The target is 4-oxalocrotonate tautomerase.

Target sequence: MAQIKIYGVREQLNPVKEQLSEVIHSCVVDAFELPADKKFHRFFPMSREDFRFPDGRTDRYTVIEISIFEGRTVEAKKQLIRLLFERIQHTLHVSSQDVEITIFETPQHNWGIRGLPGDELALGYKVNI

Starting antibody Fv, numbered sequentially along each chain: VH: EVQLVQSGAEVKKPGSSVKVSCKASGYSFKSDRYSWVRQAPGQGLEWMGVIIPILDLTNYAQKFQGRVTITADESTSTAYMELSSLRSEDTAVYYCARFGEESAANLAYWGQGTLVTVSS VL: NFMLTQPHSVSESPGKTVTISCTRSSGSITEQTVQWYQQRPGSAPTTVIYEDSKRPSGVPDRFSGSIDSSSNSASLTISGLKTEDEADYYCQSRDIINQAVVFGGGTKLTVL

The predicted pose of the binder on its target:
């Protein structure tokens, strides 16, 4: 499970939401072996006055928050971050200077999914890779 | 059902190029991932590269970097693999394969294979 | 960069059990899932095991897969061998660092 929030300036984020969603999902699929059809993304287009960032960033500044089950390896999480920078730059031409990423890990029993606690689900994928 | 239908067998001279096609049907082409895998006579499976058409993203096995080009045409739902500077060692059956929906690690669907023979 | 090593060939009698090993050369076998493919002569490979131990629809339950982290290996086990099981078998995993698919060298199963 990967629940993803994407924040950006409305005028820059809204035109690219579909492509950015595909790019982000391709990264979690490759880093975590998640199912190709398990995409859970929320976009937060914000006014410029509500989306503050330092000089050296542009209006293309994008924040990505990724919530996952606990247990992925350090190397898999680092690879997710590397793929996100690489593929966002390749496909959307957004500089790595304009992308920031945070990964939040939560124990499976703290998730509610399809009416069950997350540790009571029959998962179709590994959670410790 | 997903089906992958490849172009027919080819005979090529050393130093030339070959372009093998793989037409997908029964599912969405642009959101899929397509790998190319070859198998020389009596040998094992050898992965060549992958394309993700919606991202225009390719990755190639190091061995083929600089000689292989993988492309896609969304209007015809067709992936292509072109191998240049052919040598006799490139004689093989070339497969396209697609990853499964439930497992991104599983090459669940395979084309029938295309025999490419490189002879002088 | 890692390799997957399989025995070159194995043989066993009908009705018996065979196990084909797949050993990873560097890094842990548990880092990514292992797939197993069957290839009969003249045909494309087909999946018999994916994600270490899962069977696709239509694959008999006499095919099973397992992981042994202590020997850094995966295994395909075929019980109740039938002559139709005579084929080449390949293990496969992914190298996420190099964004590559890695196949084992293949094992020829002979059913005598």
């Amino acid at each position: 499970m990967a629940q993803i929030k994407i924040y950006g300036v409305r005028e820059q984020l809204n035109p690219v939401k579909e492509q950015l969603s595909e790019v982000i999902h391709s990264c979690v699929v490759d880093a975590f072996e998640l199912p190709a059809d398990k995409k859970f993304h929320r976009f937060f287009p914000m006014s410029r006055e509500d989306f503050r960032f330092p000089d050296g960033r542009t209006d293309r500044y994008t924040v990505i928050e990724i919530s996952i089950f606990e247990g992925r390896t350090v190397e898999a999480k680092k690879q997710l971050i590397r793929l996100l920078f690489e593929r966002i730059q390749h496909t959307l031409h957004v500089s790595s200077q304009d992308v920031e990423i945070t990964i939040f890990e939560t124990p499976q029993h703290n998730w509610g999914i399809r009416g069950l606690p997350g540790d009571e689900l029959a998962l179709g994928y590994k959670v410790n890779i | 059902e997903v089906q992958l239908v490849q172009s027919g067998a080819e005979v090529k001279k050393p130093g030339s190029s070959v372009k093998v096609s793989c037409k997908a049907s029964g599912y969405s082409f642009k959101s899929d991932r397509y790998s190319w895998v070859r198998q020389a006579p009596g040998q094992g499976l050898e992965w060549m590269g992958v394309i993700i058409p919606i991202l225009d993203l390719t990755n190639y096995a190091q061995k083929f970097q600089g000689r292989v080009t993988i492309t896609a045409d969304e209007s015809t739902s067709t992936a292509y693999m072109e191998l240049s500077s052919l040598r006799s060692e490139d004689t093989a059956v070339y497969y396209c394969a697609r990853f499964g929906e439930e497992s991104a690690a599983n090459l669940a669907y395979w084309g029938q294979g295309t025999l490419v023979t490189v002879s002088s | 960069n890692f390799m997957l090593t399989q025995p070159h060939s194995v043989s066993e009698s009908p009705g018996k059990t065979v196990t084909i090993s797949c050993t990873r050369s560097s890094g842990s076998i548990t880092e990514q899932t292992v797939q197993w493919y069957q290839q009969r002569p003249g045909s494309a490979p087909t999946t018999v095991i994916y994600e270490d131990s899962k069977r696709p629809s239509g694959v008999p339950d006499r095919f099973s897969g397992s992981i042994d982290s202590s020997s850094n290996s995966a295994s395909l086990t075929i019980s109740g061998l039938k002559t139709e099981d005579e084929a080449d078998y390949y293990c496969q995993s992914r190298d996420i660092i190099n964004q590559a698919v890695v196949f084992g060298g293949g094992t020829k199963l002979t059913v005598l």

All structures here are predicted, and every effect on binding is a computed judgement of the modelled interface, not a measurement.

## Mutant 1

With the starting design as the template, what does heavy-chain I54N + L55N do?

Result: It ranks far worse. In the template, both side chains rest against target Glu22, and Leu55 also meets target Val23. The mutant has no reliable predicted placement, which suggests that two polar amides are poor substitutes for nonpolar cover on this helix.

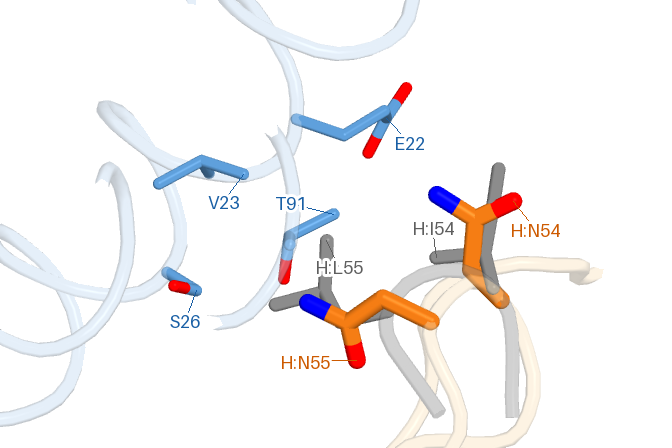
Heavy-chain I54N + L55N is overlaid on the template pose near target Glu22, Val23 and Thr91, with old side chains gray, new ones orange and target residues blue. In every panel, a dashed line is a polar contact in that particular model; the text follows the consensus of the predictions, so the two can differ.

## Mutant 2

How does heavy-chain R33S + light-chain Q32H fare?

Result: The pair is predicted to be severely damaging. Heavy-chain Arg33 normally forms a salt bridge with target Asp30 and a hydrogen bond to the backbone of target Ser26, while light-chain Gln32 lies against target Glu33. No convincing complex emerges for the mutant. Serine lacks arginine's reach and charge, a likely cause, though the histidine may contribute.

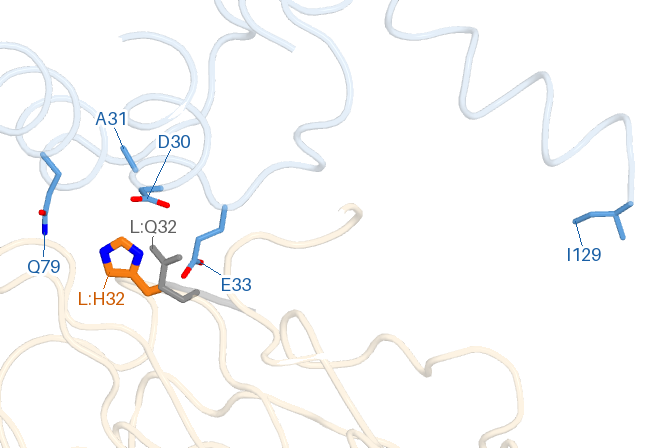
Light-chain Q32H is shown near target Asp30, Ala31 and Glu33.

## Mutant 3

What follows from heavy-chain I54V + E101D?

Result: These edits are predicted to be tolerated, ranking about level with the template, which is kept. Each removes one carbon. Val54 only grazes target Glu22, and Asp101 lacks the backbone hydrogen bond that Glu101 makes to target Ala36. A few other contacts also go, but heavy-chain Ala105 settles against target Glu33 and light-chain Ile96 against target Ala76, perhaps compensating.

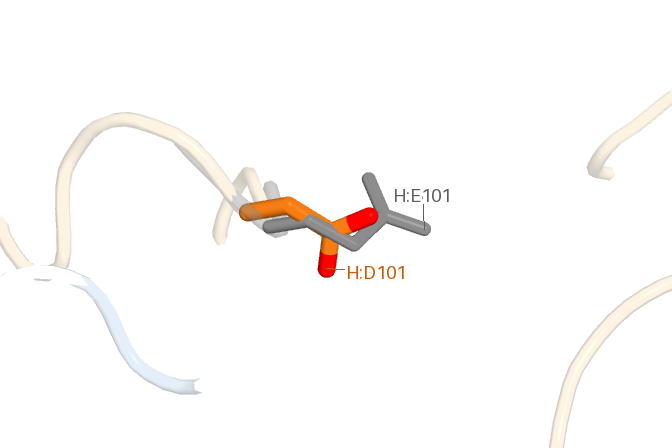
Heavy-chain E101D is shown with no target residue near enough to draw.

## Mutant 4

What is the effect of heavy-chain F99D + light-chain I97R?

Result: The mutant ranks much worse and cannot be placed with confidence. Contacts do little to explain this: heavy-chain Phe99 has no consistent target partner, and light-chain Ile97 merely brushes target Gln79. Replacing hydrophobic residues with charged ones might disturb the loops themselves.

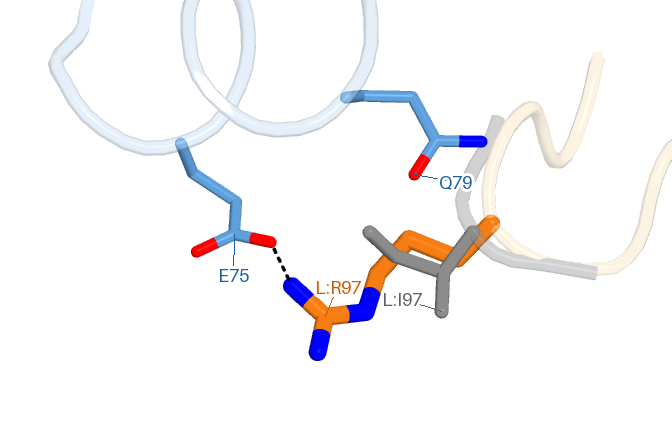
Light-chain I97R appears beside target Glu75 and Gln79.

## Mutant 5

How does light-chain I96L + N98T compare with the template?

Result: It ranks better and becomes the new template. Leu96 keeps isoleucine's packing and backbone hydrogen bond with target Gln79 and also reaches target Ala31, Glu75 and Ala76. Branching farther from the backbone may suit this helical surface. Light-chain Ile97 gains a backbone hydrogen bond to Gln79 and light-chain Gln99 now meets target Asp30, although light-chain Arg94 loses some packing and heavy-chain Leu55 a hydrogen bond. Neither Asn98 nor Thr98 holds a target contact, but an indirect contribution is possible.

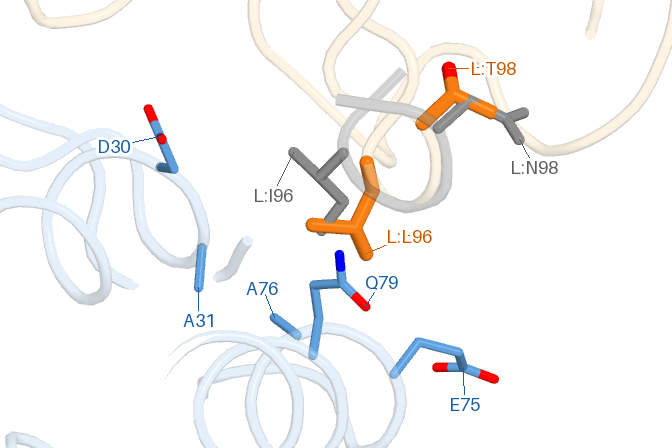
Light-chain I96L + N98T is drawn with target Ala31, Glu75, Ala76 and Gln79.

## Mutant 6

What happens with heavy-chain E102L + light-chain I97F?

Result: The prediction is strongly damaging, with no dependable binding arrangement. In the template, heavy-chain Glu102 only skims target Pro35, and light-chain Ile97 bonds to target Gln79 through its backbone. A bulky ring could shift that backbone, but the two edits cannot be separated.

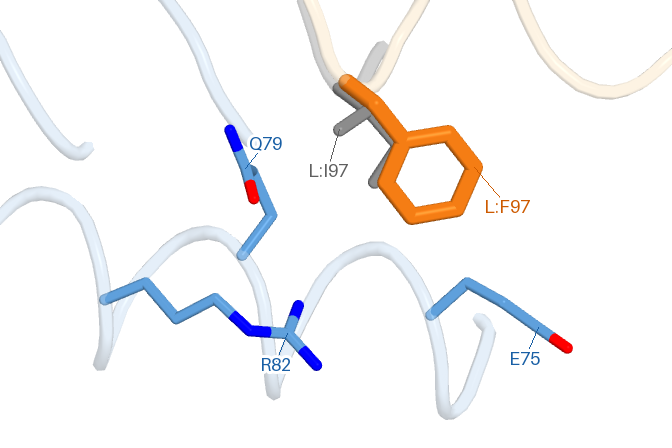
Light-chain I97F is overlaid on the template pose near target Glu75, Gln79 and Arg82.

## Mutant 7

Where does light-chain R94Y + L96W rank?

Result: Far worse than the template, and its position on the target is uncertain. Arg94 forms salt bridges with target Asp30 and Glu33, which neutral tyrosine cannot replace. Leu96 fits against target Ala31, Glu75, Ala76 and Gln79, where tryptophan may be too large. Either change could be responsible.

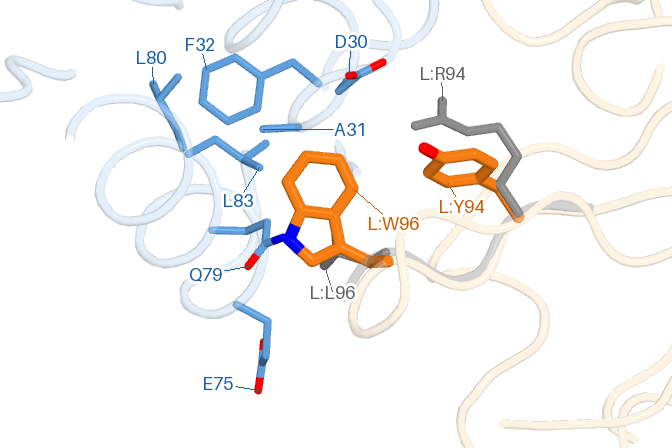
Light-chain R94Y + L96W is laid onto the template pose beside target Asp30, Ala31, Glu75 and Gln79.

## Mutant 8

What does heavy-chain R33Q + A104E do?

Result: It is predicted to be highly damaging, leaving no credible pose. Glutamine removes the charge that pairs Arg33 with target Asp30. Ala104 sits against target Val29 and Glu33, so glutamate there would bring bulk and a like charge close to Glu33. Both edits plausibly mismatch this acidic patch.

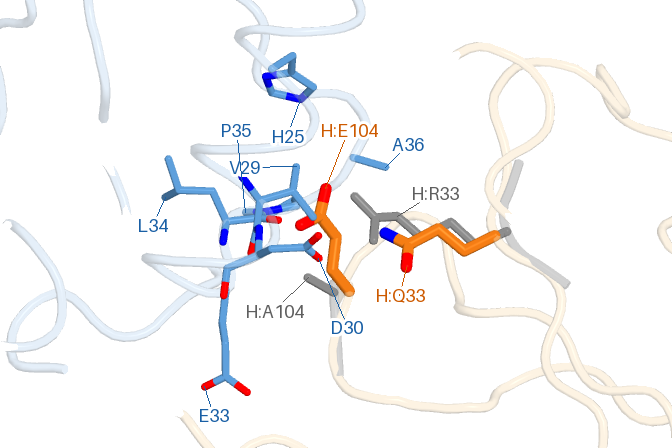
Heavy-chain R33Q + A104E is overlaid on the template pose near target Val29, Asp30 and Glu33.

## Mutant 9

How does heavy-chain S31Y + light-chain Q99H perform?

Result: This mutant ranks far worse, and its docking is unresolved. Heavy-chain Ser31 has no lasting target contact in the template, while light-chain Gln99 leans on target Asp30. The new rings might crowd the interface, but the contacts offer no clear cause.

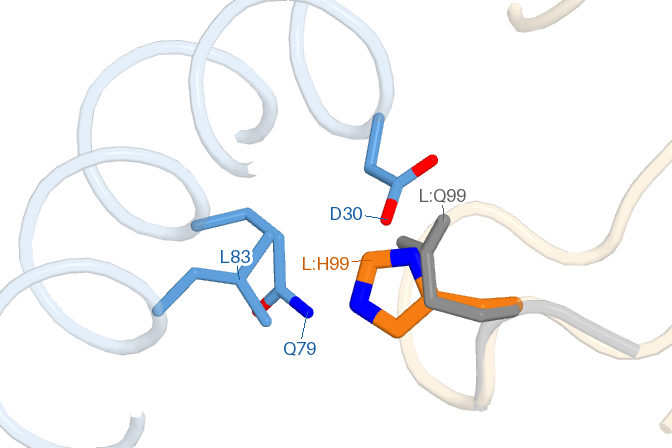
Light-chain Q99H is set on the template pose with target Asp30, Gln79 and Leu83.

## Mutant 10

What comes of heavy-chain R33G + D56S?

Result: Together they are predicted to be very damaging, and no trustworthy complex is modelled. Glycine has no side chain to reproduce the bonds from Arg33 to target Ser26 and Asp30. Asp56 bonds to target His90 through its own backbone, as serine could in principle, so the lost arginine is the likelier cause.

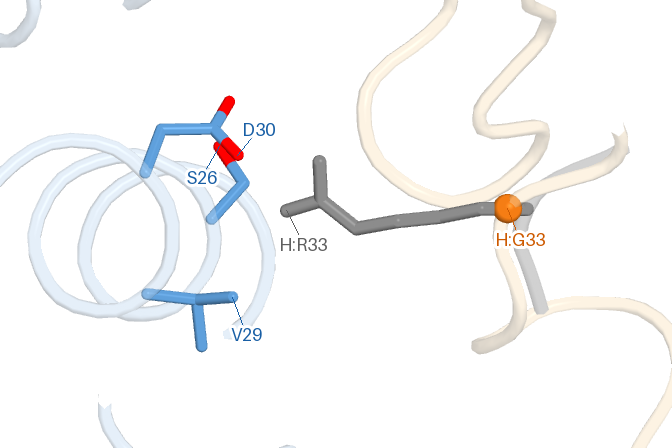
Heavy-chain R33G is overlaid on the template pose near target Ser26, Val29 and Asp30.

## Mutant 11

What about heavy-chain I52V + light-chain D52S?

Result: The ranking is much worse, with no settled placement. Heavy-chain Ile52 makes only glancing contact with target Ser26 and Arg87. Light-chain Asp52 pairs with target Lys126 in the starting design but has no stable partner in this template. These contacts do not account for so large a drop.

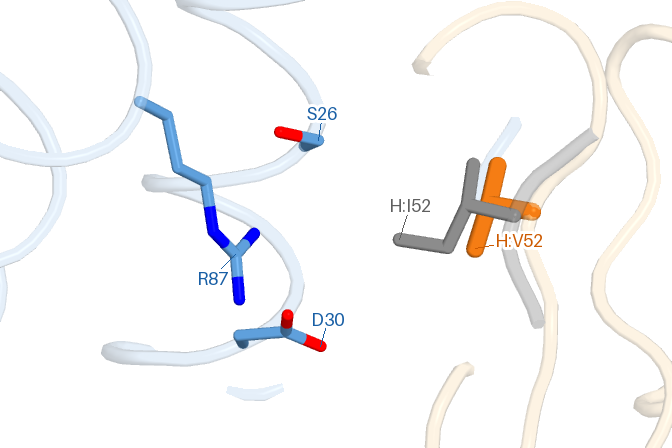
Heavy-chain I52V is laid onto the template pose beside target Ser26, Asp30 and Arg87.

## Mutant 12

How does the design respond to heavy-chain R33H + light-chain Q99D?

Result: It ranks far worse and lacks a reliable pose. Both original residues meet target Asp30, heavy-chain Arg33 by a salt bridge and light-chain Gln99 by packing. Histidine is shorter than arginine and mostly neutral, so the pair may trade attraction to Asp30 for repulsion from the new aspartate.

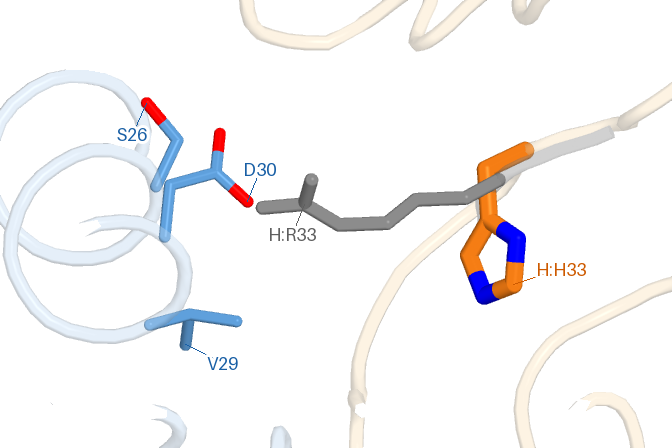
Heavy-chain R33H is set on the template pose with target Ser26, Val29 and Asp30.

## Mutant 13

What is predicted for heavy-chain S31L + A105S?

Result: A strongly damaging effect, with the binding geometry left uncertain. Ser31 has no regular target partner and Ala105 only just reaches target Glu33, so direct contacts leave the outcome unexplained.

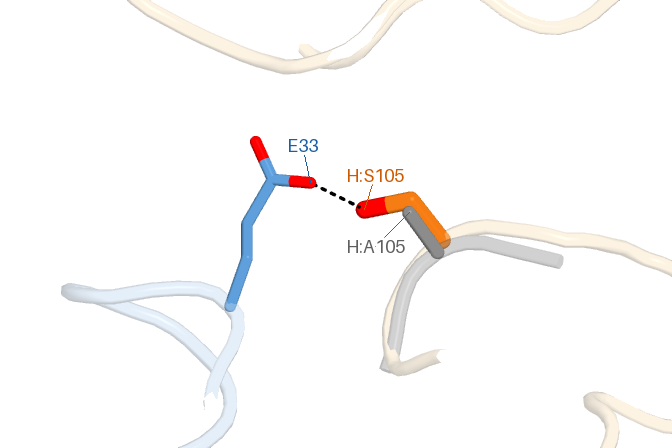
Heavy-chain A105S is shown next to target Glu33.

## Mutant 14

How does heavy-chain I52L + L57V fare?

Result: It ranks worse. Leu57 lies against target Arg87 and His90, whereas the shorter valine hardly reaches them. Leu52 keeps isoleucine's faint contact with target Ser26 but loses that with Arg87. Thinner packing around Arg87 and His90 is a reasonable explanation.

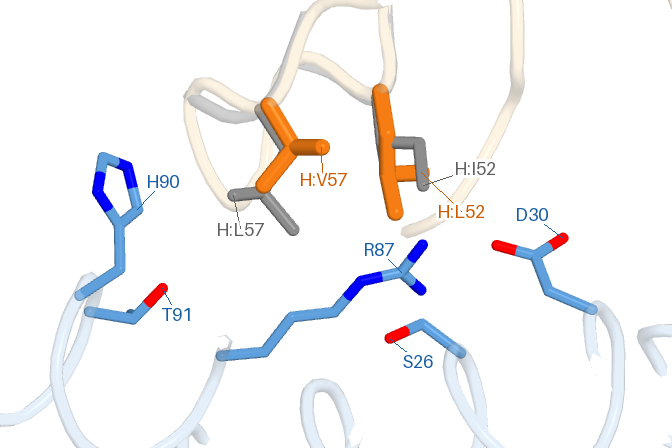
Heavy-chain I52L + L57V appears with target Ser26, Arg87 and His90.

## Mutant 15

What happens with light-chain Q32R + R94K?

Result: The pair is predicted to be advantageous, and both edits enter the template. Arg32 keeps glutamine's packing against target Glu33 and adds a hydrogen bond to the backbone of target Ala31. Lys94 retains the salt bridge to target Asp30, but gives up arginine's bridge to Glu33 and its bond to the Asp30 backbone. Elsewhere, light-chain Asp52 comes against target Lys126, and light-chain Leu96 loses its packing with Ala31. An extra positive charge near the acidic patch may outweigh the losses, though neither edit is tested alone.

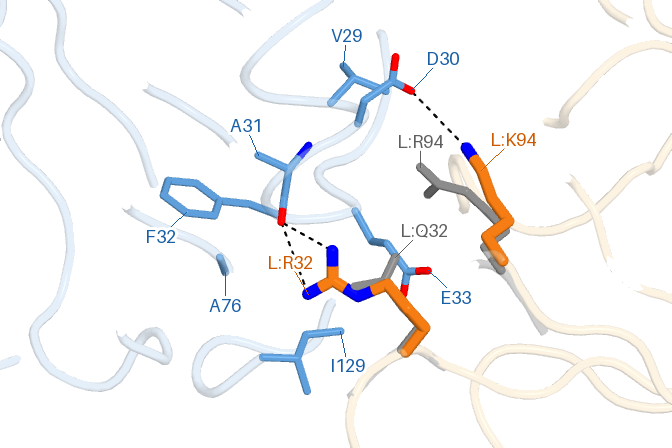
Light-chain Q32R + R94K is drawn with target Asp30, Ala31 and Glu33.

## Mutant 16

Where does light-chain L96Y + Q99H rank?

Result: It ranks far worse. Leu96 contacts target Glu75, Ala76 and Gln79, but Tyr96 keeps only Glu75 and loses the backbone hydrogen bond to Gln79. His99 retains glutamine's contact with target Asp30, adds packing against target Gln79 and Leu83, and bonds to Gln79. Those additions do not rescue the pair, perhaps because a large ring fits poorly at position 96.

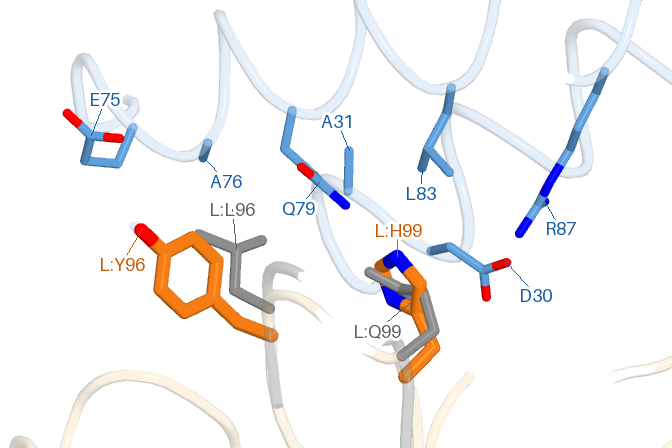
Light-chain L96Y + Q99H is shown among target Asp30, Glu75, Ala76, Gln79 and Leu83.

## Mutant 17

What is the effect of light-chain R32K + L96I?

Result: It is predicted to be damaging. Lys32 preserves arginine's contacts with target Ala31 and Glu33 and adds a hydrogen bond to the backbone of target Asp30. Ile96 keeps the backbone bond to target Gln79 but loses leucine's packing there. This agrees with the apparent preference for leucine in mutant 5, although the lysine may also matter.

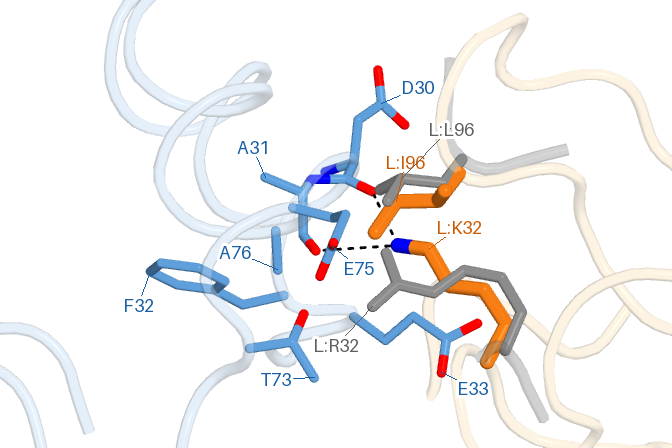
Light-chain R32K + L96I appears near target Asp30, Ala31, Glu33, Glu75 and Ala76.

## The overall ranking

Which design ranks best?

Mutant 15 does. It carries light-chain Q32R + R94K + I96L + N98T, ranks far better than the starting design and has a confidently predicted interface.

Its sequence: VH: EVQLVQSGAEVKKPGSSVKVSCKASGYSFKSDRYSWVRQAPGQGLEWMGVIIPILDLTNYAQKFQGRVTITADESTSTAYMELSSLRSEDTAVYYCARFGEESAANLAYWGQGTLVTVSS VL: NFMLTQPHSVSESPGKTVTISCTRSSGSITERTVQWYQQRPGSAPTTVIYEDSKRPSGVPDRFSGSIDSSSNSASLTISGLKTEDEADYYCQSKDLITQAVVFGGGTKLTVL

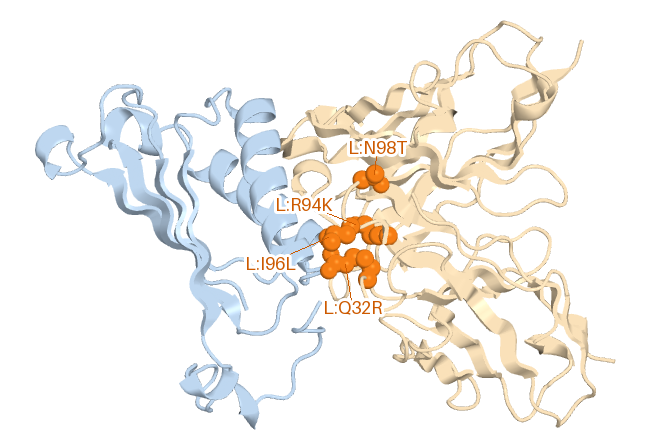
The whole final complex is shown with the target pale blue, the binder pale orange and the side chains that differ from the start as orange spheres.

## Design guidance

What does this target want from a binder?

The predictions favor positive charge around target Asp30 and Glu33. Heavy-chain Arg33 and light-chain Lys94 both form salt bridges with Asp30, while light-chain Arg32 and Thr33 engage Glu33. Light-chain Asp52 supplies a negative partner for target Lys126.

On the helical surfaces, they favor medium-sized aliphatic side chains: light-chain Leu96 against target Glu75, Ala76 and Gln79, heavy-chain Ile54 and Leu55 over target Glu22 and Val23, and heavy-chain Leu57 against target Arg87 and His90.

Because the edits come in pairs, single-position lessons remain inferences. The predictions argue against replacing heavy-chain Arg33, removing the charge at light-chain 94, adding acids beside the acidic patch, or putting rings at light-chain 96, 97 or 99. They also favor keeping heavy-chain 54 and 55 nonpolar, and heavy-chain 57 long enough to reach its helix.